The target is a transcriptional repressor, or possibly a single domain of one. The site in question is mostly helical, with neighbouring loops and strands, and its surface mixes arginines and glutamates with tyrosines, histidines and a few small residues.

Target sequence: MQDVGDRLRAQGRRMTPQRQRVLDAVSRAGHVTPEQVVELVAADGGARLAASTVYRALEALESLGVVTHTHLDHKAPSYHLADHATHIHLVCRVCGRVDECPRELAETFVGNVLGARGFVADMTHMAVHGECAQCSR

The starting design, a 90-residue minibinder: SGFIKARDMPPRALAAAIEHHRRALARMRANIDGAEEPLKLAMKQINGVYDDDVEDKDGENAGLRRELKALIRRYDRFYERVMARKRARQ

The two are predicted to dock like this:
């Protein structure tokens, strides 16, 4: 797997220690808002980062395709790693639970849309809204 | 997906963006109890145009970039006030 630092250098940019700490926080948390990243980084043993530094680090990482964001509700975006094995986000509109399901469960849908419309679906920016098993008993 | 970066903005456009964010901060400071969500959106916007990879001394917009950086520091101070008030209400 290519090092993110190598991808940044190819674009004339740097993988700063601050950017690495933010990436580590996103990687460990799975899904995280910038506010939550500020708190996670404050707890990682290094110096606290200003909120603006976290926002800019997330923007830089997203511009490289290393992270991406999803609006899971009407509030601040939630960030997660962007990779080839992306998961589908299932959002319960009753209780607010967000589950991830394997991309494999969407493969038939993706294939059908491709076959019917020639459209290459990008599930990385999509959430499926419904009711979770607990709420639909 | 992208923000137009300050380094790539015409000087007049960058100056207008700075003034817009200055006014937005003033509005949020005037109503701190309602500021949390507007502030989070504004933080994403203002930090989207600032480019850490460009030295402040370089480029056509260096003076305006310094103004933008100073305004971002004001946003950071206000962010801390808003989050402190949020924790105190919990």
């Amino acid at each position: 797997m290519q090092d993110v630092g190598d991808r940044l250098r190819a674009q004339g940019r740097r993988m700063t220690p601050q950017r690495q700490r933010v990436l580590d926080a996103v990687s460990r948390a799975g899904h995280v808002t910038p506010e939550q990243v500020v708190e996670l980084v404050a707890a990682d043993g290094g110096a606290r980062l200003a909120a603006s530094t976290v926002y800019r680090a997330l923007e830089a990482l997203e511009s490289l395709g290393v992270v991406t964001h999803t609006h899971l509700d009407h509030k601040a975006p939630s960030y997660h790693l962007a990779d080839h094995a992306t998961h589908i986000h299932l959002v319960c509109r009753v209780c607010g639970r967000v589950d991830e399901c394997p991309r494999e469960l969407a493969e038939t849908f993706v294939g059908n849309v491709l076959g019917a419309r020639g459209f290459v679906a990008d599930m990385t920016h999509m959430a499926v809204h419904g009711e979770c098993a607990q709420c639909s008993r | 997906s992208g923000f137009i970066k300050a380094r790539d903005m015409p000087p007049r456009a960058l100056a207008a963006a700075i003034e817009h964010h200055r006014r937005a901060l003033a509005r949020m400071r005037a109503n701190i109890d309602g500021a949390e969500e507007p502030l989070k959106l504004a933080m994403k916007q203002i930090n989207g145009v600032y480019d850490d990879d460009v030295e402040d001394k370089d480029g056509e917009n260096a003076g305006l970039r310094r103004e933008l950086k100073a305004l971002i520091r004001r946003y950071d101070r206000f962010y801390e006030r808003v989050m402190a008030r949020k924790r105190a209400r919990q």

All structures and binding effects here are computed rather than measured, so they may be mistaken. Every swap is in the binder, and each mutant is built on the running best and compared with it.

Problem: True or false: compared with the starting design, Asp76Val, Met83Asn and Arg87Lys together change binding very little?

Solution: False; predicted binding deteriorates sharply, and the start remains the running best. Asp76, in the binder's third helix, hydrogen bonds to both the backbone and side chain of target Ser52, which valine's side chain cannot do. Binder Met83 and Arg87 only graze the target. The aspartate is therefore the likeliest loss, though the mutant cannot be placed reliably on the target to check.

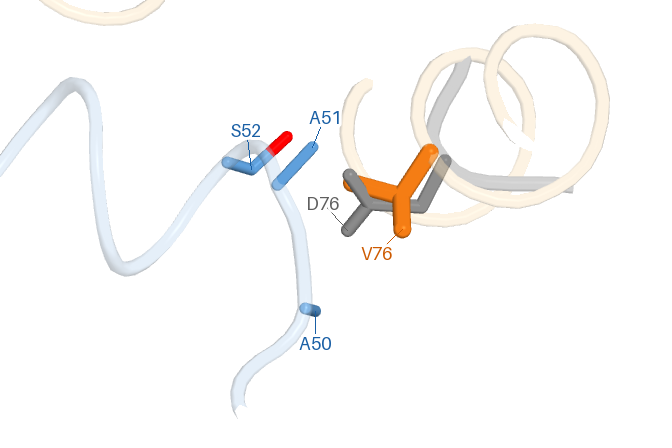
Asp76Val overlaid on the earlier pose near target Ala50, Ala51 and Ser52, with the old side chain gray, the new one orange and target residues blue. Here and below, any dashes link polar atoms that lie close in one sampled model; the discussion ignores those that don't recur across predictions.

Problem: Do Lys5Ile and Asn47Ser strengthen how the binder holds onto the target?

Solution: Yes, predicted binding strengthens greatly, and both swaps carry forward. In the binder's opening loop, Ile5 gives up lysine's faint touch on target Glu59. In the second helix, Ser47 still rests against target Tyr55 and Arg56, but lacks asparagine's hydrogen bond to Arg56 and its contact with Ser52. These losses do not explain the gain, and neither swap can be credited alone.

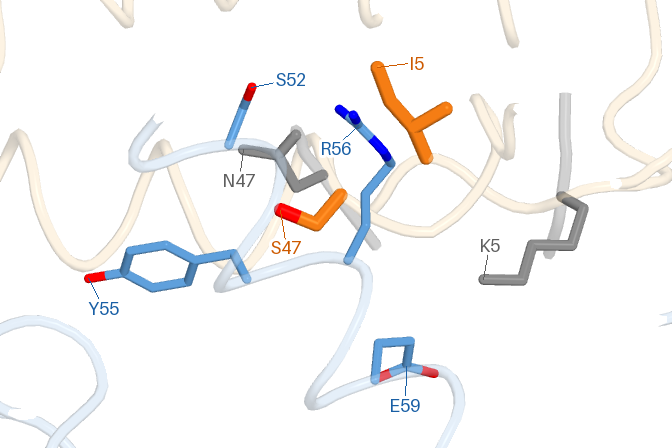
Asn47Ser and Lys5Ile with target Ser52, Tyr55, Arg56 and Glu59.

Problem: Do Lys44Arg and Ile72Val leave binding unchanged?

Solution: Yes, essentially unchanged in the prediction, so neither is kept. In the binder's second helix, Arg44 lies against target Tyr55 and Pro77 as lysine does, but misses the hydrogen bond to target Tyr79. A new hydrogen bond from binder Tyr50 to target Arg56 may compensate. Binder position 72 stays at the fringe of the interface either way.

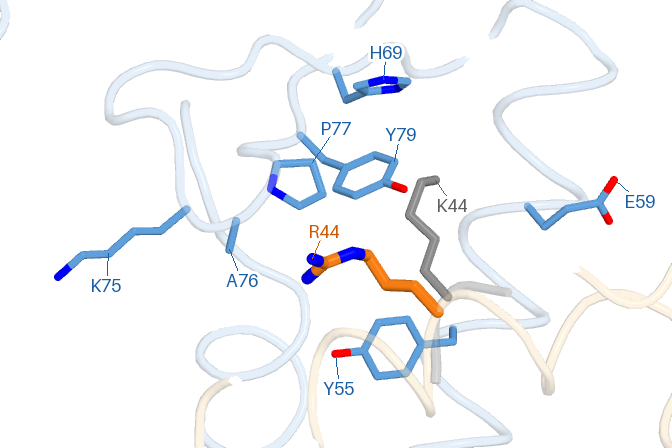
Lys44Arg among target Tyr55, His69, Pro77 and Tyr79.

Problem: Put plainly, do Lys44Phe, Ser47Asn and Val49Ala help or harm binding?

Solution: Neither, really, as modelled, and the running best stands. The binder's new Phe44 ring reaches target His69 as well as Tyr55 and Pro77, but has no donor for the hydrogen bond to target Tyr79. Binder Asn47 recovers its bond to target Arg56, while position 49 has no lasting contact. Gains and losses may simply cancel.

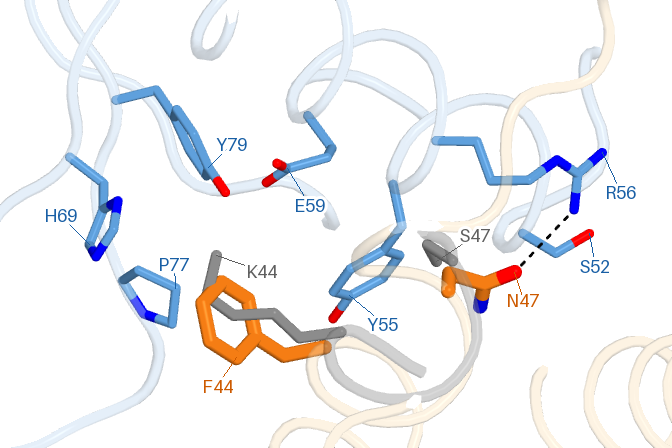
Lys44Phe and Ser47Asn with target Tyr55, Arg56, His69, Pro77 and Tyr79.

Problem: True or false: compared with the running best, Ala17Phe with Ser47Asn changes binding very little?

Solution: False; computed binding deteriorates, and the mutant is set aside. Position 17, in the binder's first helix, does not engage the target with either side chain. Binder Asn47 again touches target Ser52 and hydrogen bonds to Arg56, which binder Asp52 now also meets. The added contacts leave the decline unexplained.

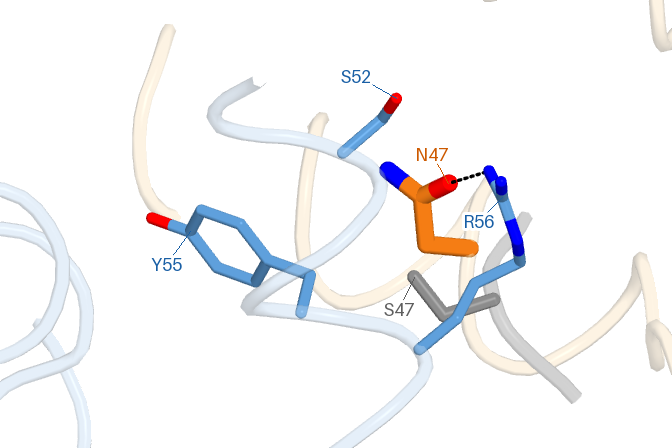
Ser47Asn beside target Ser52, Tyr55 and Arg56.

Problem: Do Asp76Met and Tyr79Ile strengthen the binder's hold?

Solution: No, predicted binding gets much weaker, with no dependable model of the complex, and both are dropped. Methionine cannot reproduce the hydrogen bonds from binder Asp76 to target Ser52. One helical turn along, isoleucine replaces the broad ring that binder Tyr79 lays against target Glu35 and Ala51. Either loss could unseat the third helix.

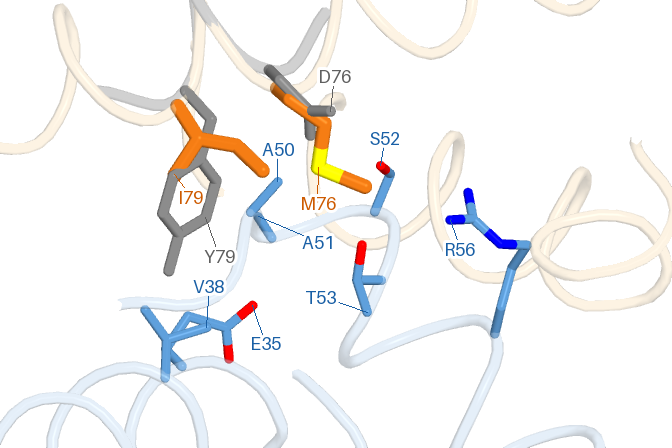
Asp76Met and Tyr79Ile overlaid on the earlier pose near target Glu35, Ala51 and Ser52.

Problem: Do Glu37Arg and Glu80Ala leave binding unchanged?

Solution: No, modelled binding goes down, so both glutamates stay. Binder Glu37 sits against target Lys75, whereas arginine, which shares that lysine's charge, only brushes target His74. On the binder's third helix, Ala80 loses the salt bridge to target Arg48. Both swaps remove an acid from beside a positive residue, a plausible reason for the drop.

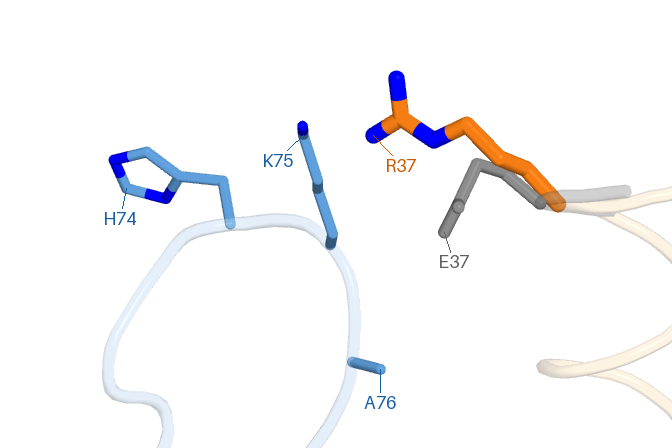
Glu37Arg near target His74, Lys75 and Ala76.

Problem: In plain terms, do Asp53Ser, Ile72Val and Asp76Glu help or harm?

Solution: They harm predicted binding badly and are discarded. No trustworthy bound arrangement emerges, so the old contacts are the only guide. Serine lacks the charge for the salt bridge from binder Asp53 to target Arg19. Glutamate keeps the charge at binder position 76, but may be too long to fit against target Ser52. Ile72Val, already seen in a neutral mutant, is less suspect.

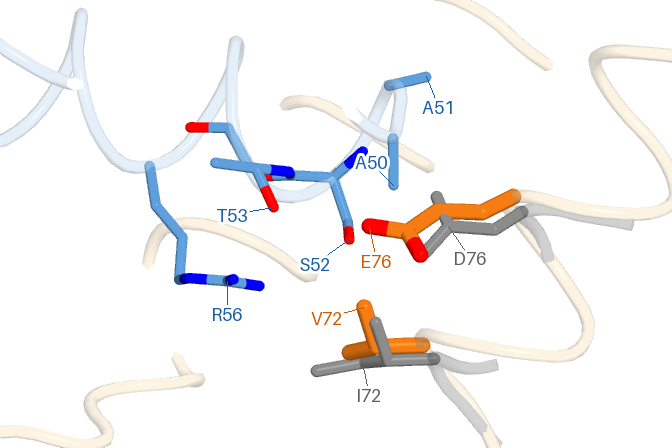
Asp76Glu and Ile72Val overlaid on the earlier pose near target Ala50, Ser52 and Arg56.

Problem: True or false: Asp53Tyr with Tyr79Phe makes very little difference to binding?

Solution: False; expected binding deteriorates steeply, the placement becomes uncertain, and the running best holds. Tyrosine at binder loop position 53 puts a bulky neutral ring where an acid pairs with target Arg19. Tyr79Phe removes only a hydroxyl from the ring beside target Glu35 and Ala51. That looks milder, but the two effects cannot be separated.

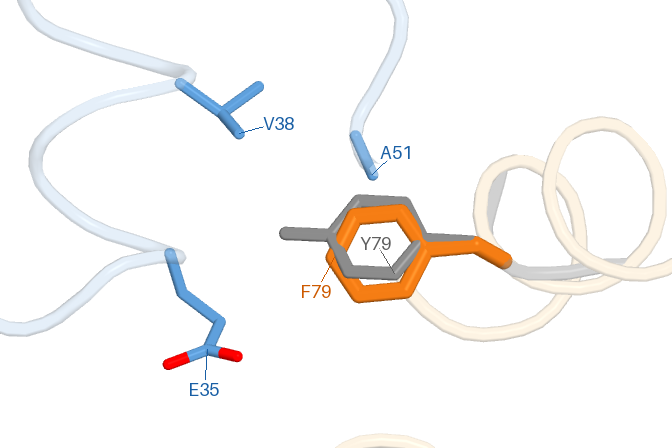
Tyr79Phe overlaid on the earlier pose near target Glu35, Val38 and Ala51.

Problem: Do Ser47Thr and Asp53Thr tighten the binder's grip?

Solution: No, binding is predicted to weaken, and neither is adopted. Binder Thr47 keeps contact with target Arg56 but trades Tyr55 for Ser52. Binder Thr53 lies against target Arg14 and Arg19 without forming a salt bridge, suggesting that touching these arginines is a poor substitute for matching their charge.

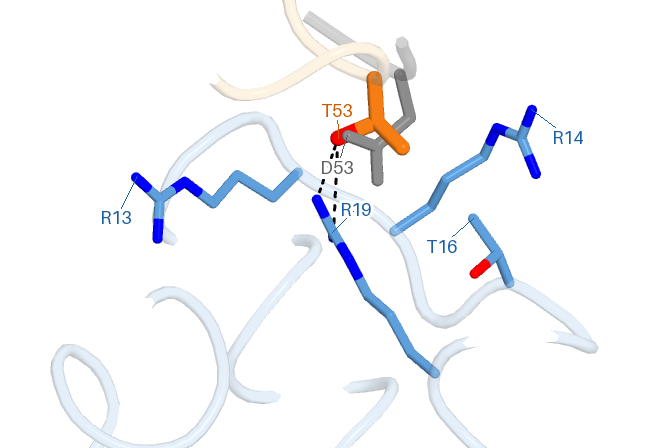
Asp53Thr with target Arg13, Arg14, Thr16 and Arg19.

Problem: Do Asp53Glu and Glu80Lys leave binding where it is?

Solution: No, computed binding goes far down, and the pair is dropped. The longer binder Glu53 still touches target Arg19 but moves its salt bridge to Arg14. Binder Lys80 loses the bridge to target Arg48 and finds no stable partner. Reversing the charge opposite an arginine probably hurts, though the shifted loop contact may contribute.

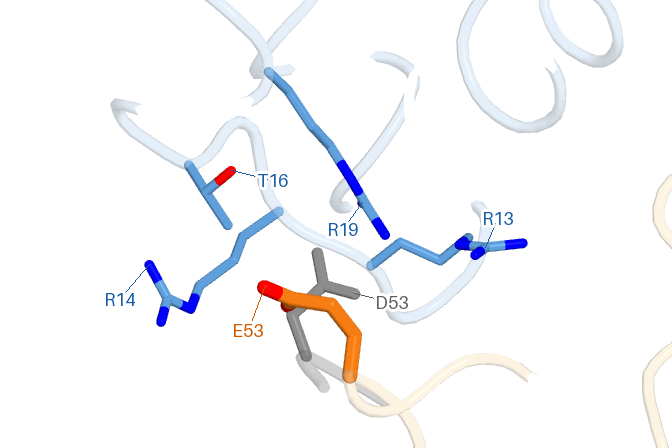
Asp53Glu with target Arg13, Arg14, Thr16 and Arg19.

Problem: Plainly, do Lys40Tyr and Tyr79Arg help or harm binding?

Solution: They harm it severely in the prediction and are not kept. Binder Tyr40 leaves lysine's partner, target Glu35, for Pro34, Tyr55 and Ala76. Binder Arg79 gains a salt bridge to target Glu35 but brings positive charge close to Arg48. Binder Met43, Lys44 and Ser47 all lose some packing, so repulsion and a disturbed second helix may outweigh the new bridge.

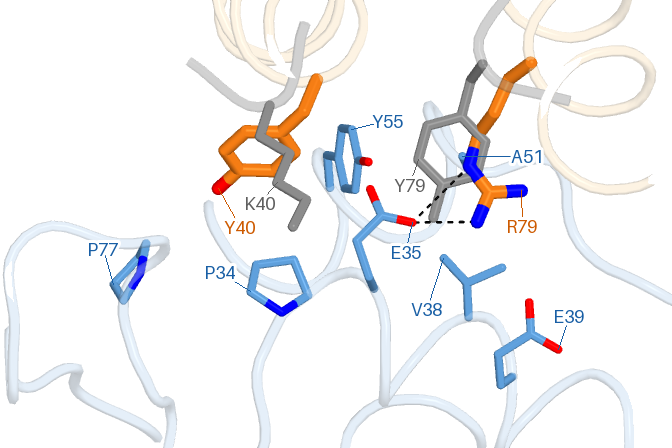
Lys40Tyr and Tyr79Arg with target Pro34, Glu35, Ala51 and Tyr55.

Problem: True or false: Lys40Asn, Asp51Tyr and Tyr79Asn hardly alter binding?

Solution: False; modelled binding deteriorates, leaving the running best in place. Binder Asn40 scarcely reaches the target, although Asn79 hydrogen bonds to target Glu35. In the binder's loop, Tyr51 forfeits salt bridges to target Arg13 and Arg19, and neighbouring Asp53 loses its bridge too. One new hydrogen bond seems too little to cover those losses.

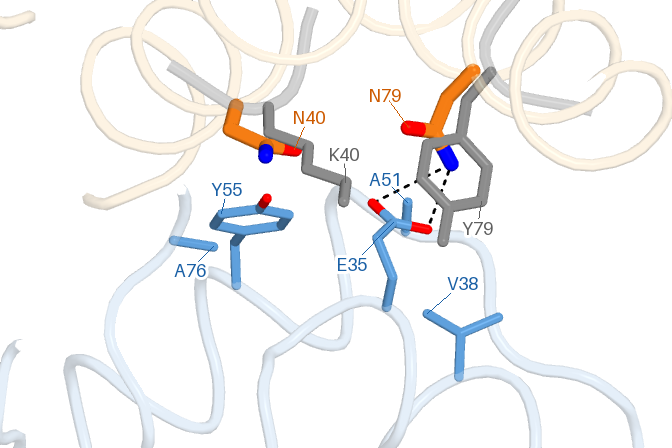
Lys40Asn and Tyr79Asn with target Glu35, Ala51, Tyr55 and Ala76.

Problem: Do Asp51Gln and Asp53Thr strengthen the hold on the target?

Solution: No, predicted binding gets far weaker, and both aspartates stay. The swaps neutralize two binder loop residues that between them pair with target Arg13 and Arg19. The mutant yields no reliable complex to inspect, but the result suggests that this patch needs negative charge, which polar side chains alone do not supply.

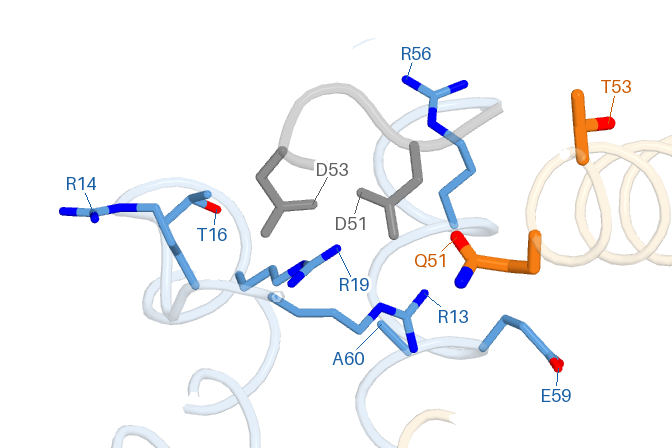
Asp51Gln and Asp53Thr overlaid on the earlier pose near target Arg13, Arg14 and Arg19.

Problem: Do Ala17Phe, Lys44Trp and Ser47Asn leave binding unchanged?

Solution: No, predicted binding goes up, and all three enter the running best. Binder Trp44 keeps lysine's contacts with target Tyr55 and Pro77, adds His69 and His71, and still hydrogen bonds to target Tyr79. Binder Asn47 regains its bond to target Arg56, binder Asp53 adds a bridge to target Arg14, and Phe17 stays out of the interface.

Ala17Phe and Ser47Asn on their own lower predicted binding in the same background, so tryptophan makes the difference. Its indole offers both a broad aromatic face and a hydrogen bond donor, which may be why it fares better than arginine or phenylalanine, neither of which keeps the bond to target Tyr79.

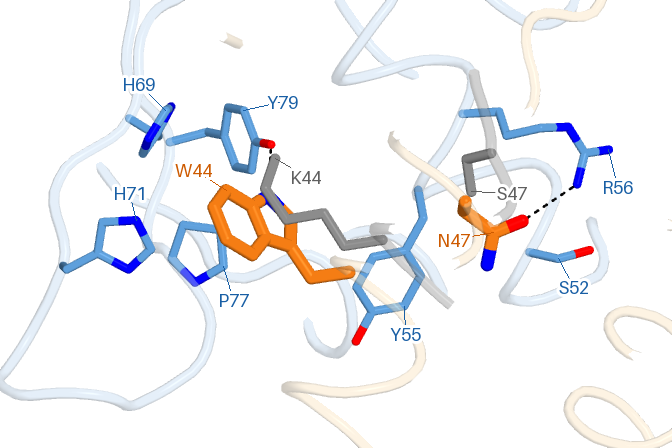
Lys44Trp and Ser47Asn with target Tyr55, Arg56, His69, His71, Pro77 and Tyr79.

Problem: Simply put, do Lys40Gln and Met83Tyr help or harm?

Solution: Neither, really; computed binding is about level, and the swaps are left out. Binder Gln40 rests against target Glu35 as lysine does, hinting that a charge is optional here. Binder Tyr83, like methionine, only skims that glutamate. New hydrogen bonds from binder Ser1 to target Glu59 and Glu62 bring no evident benefit.

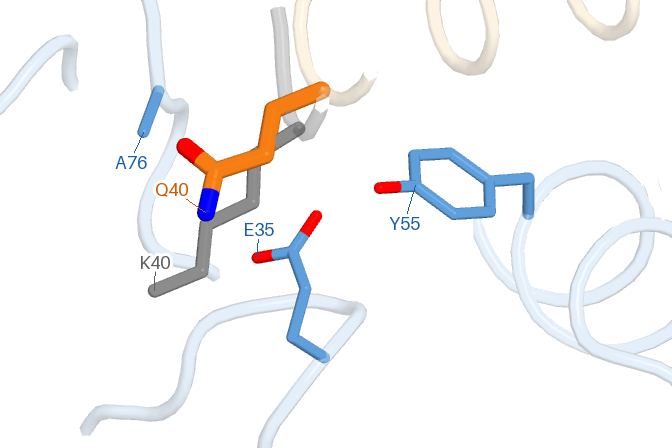
Lys40Gln near target Glu35, Tyr55 and Ala76.

Problem: True or false: compared with the running best, Asp53Glu with Glu80Ala changes binding very little?

Solution: False; predicted binding deteriorates, and the running best stands. Binder Glu53 keeps a salt bridge to target Arg19 while exchanging Arg14 for Arg13, and binder Tyr50 slips off target Arg56. Binder Ala80 cannot pair with target Arg48. Every mutant that replaces Glu80 fares worse, which points to that bridge, although the position is never changed alone.

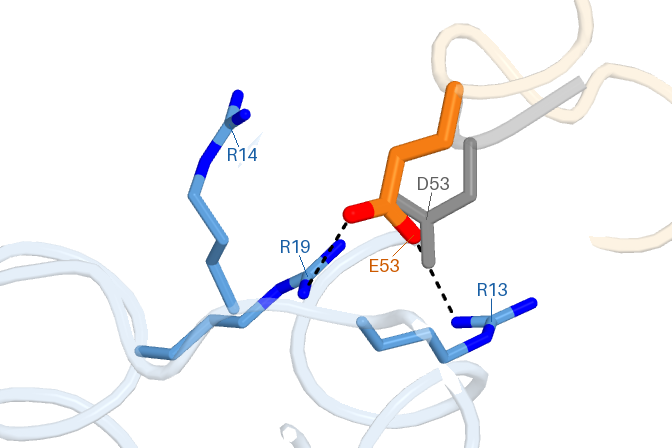
Asp53Glu beside target Arg13, Arg14 and Arg19.

The best design overall carries Lys5Ile, Ala17Phe and Lys44Trp, with position 47 back at its original asparagine. It is predicted to bind far better than the start.

Final sequence: SGFIIARDMPPRALAAFIEHHRRALARMRANIDGAEEPLKLAMWQINGVYDDDVEDKDGENAGLRRELKALIRRYDRFYERVMARKRARQ

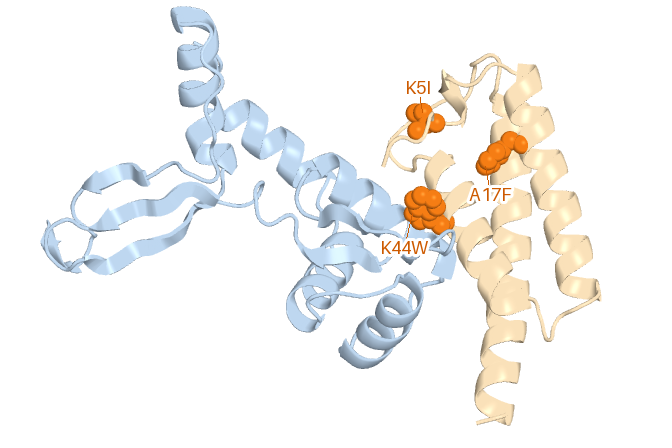
The whole final complex, with the target pale blue, the binder pale orange and side chains that differ from the start as orange spheres.

For this target, the predictions favor a packed second helix with well-placed acids around it. The clearest preference is tryptophan at binder position 44, covering target Tyr55, His69, His71 and Pro77 while hydrogen bonding to target Tyr79. Beside it, binder Met43 lies on target Ala51, Ser52 and Tyr55, and a small polar residue at binder position 47 meets target Arg56. Lysine or glutamine serves at binder position 40. Binder Ile5 and Phe17 have no lasting target contacts, so their roles remain unclear.

Around that core, the predictions favor aspartates in the binder's 51 to 53 loop facing the target's arginines. On the third helix they favor Asp76 for target Ser52, Tyr79 for target Glu35 and Ala51, and Glu80 for target Arg48. These preferences come from combined swaps, so each is an inference. The changes to avoid, as modelled, are neutralizing or reversing those acids, lengthening Asp76, and replacing the binder's Tyr79.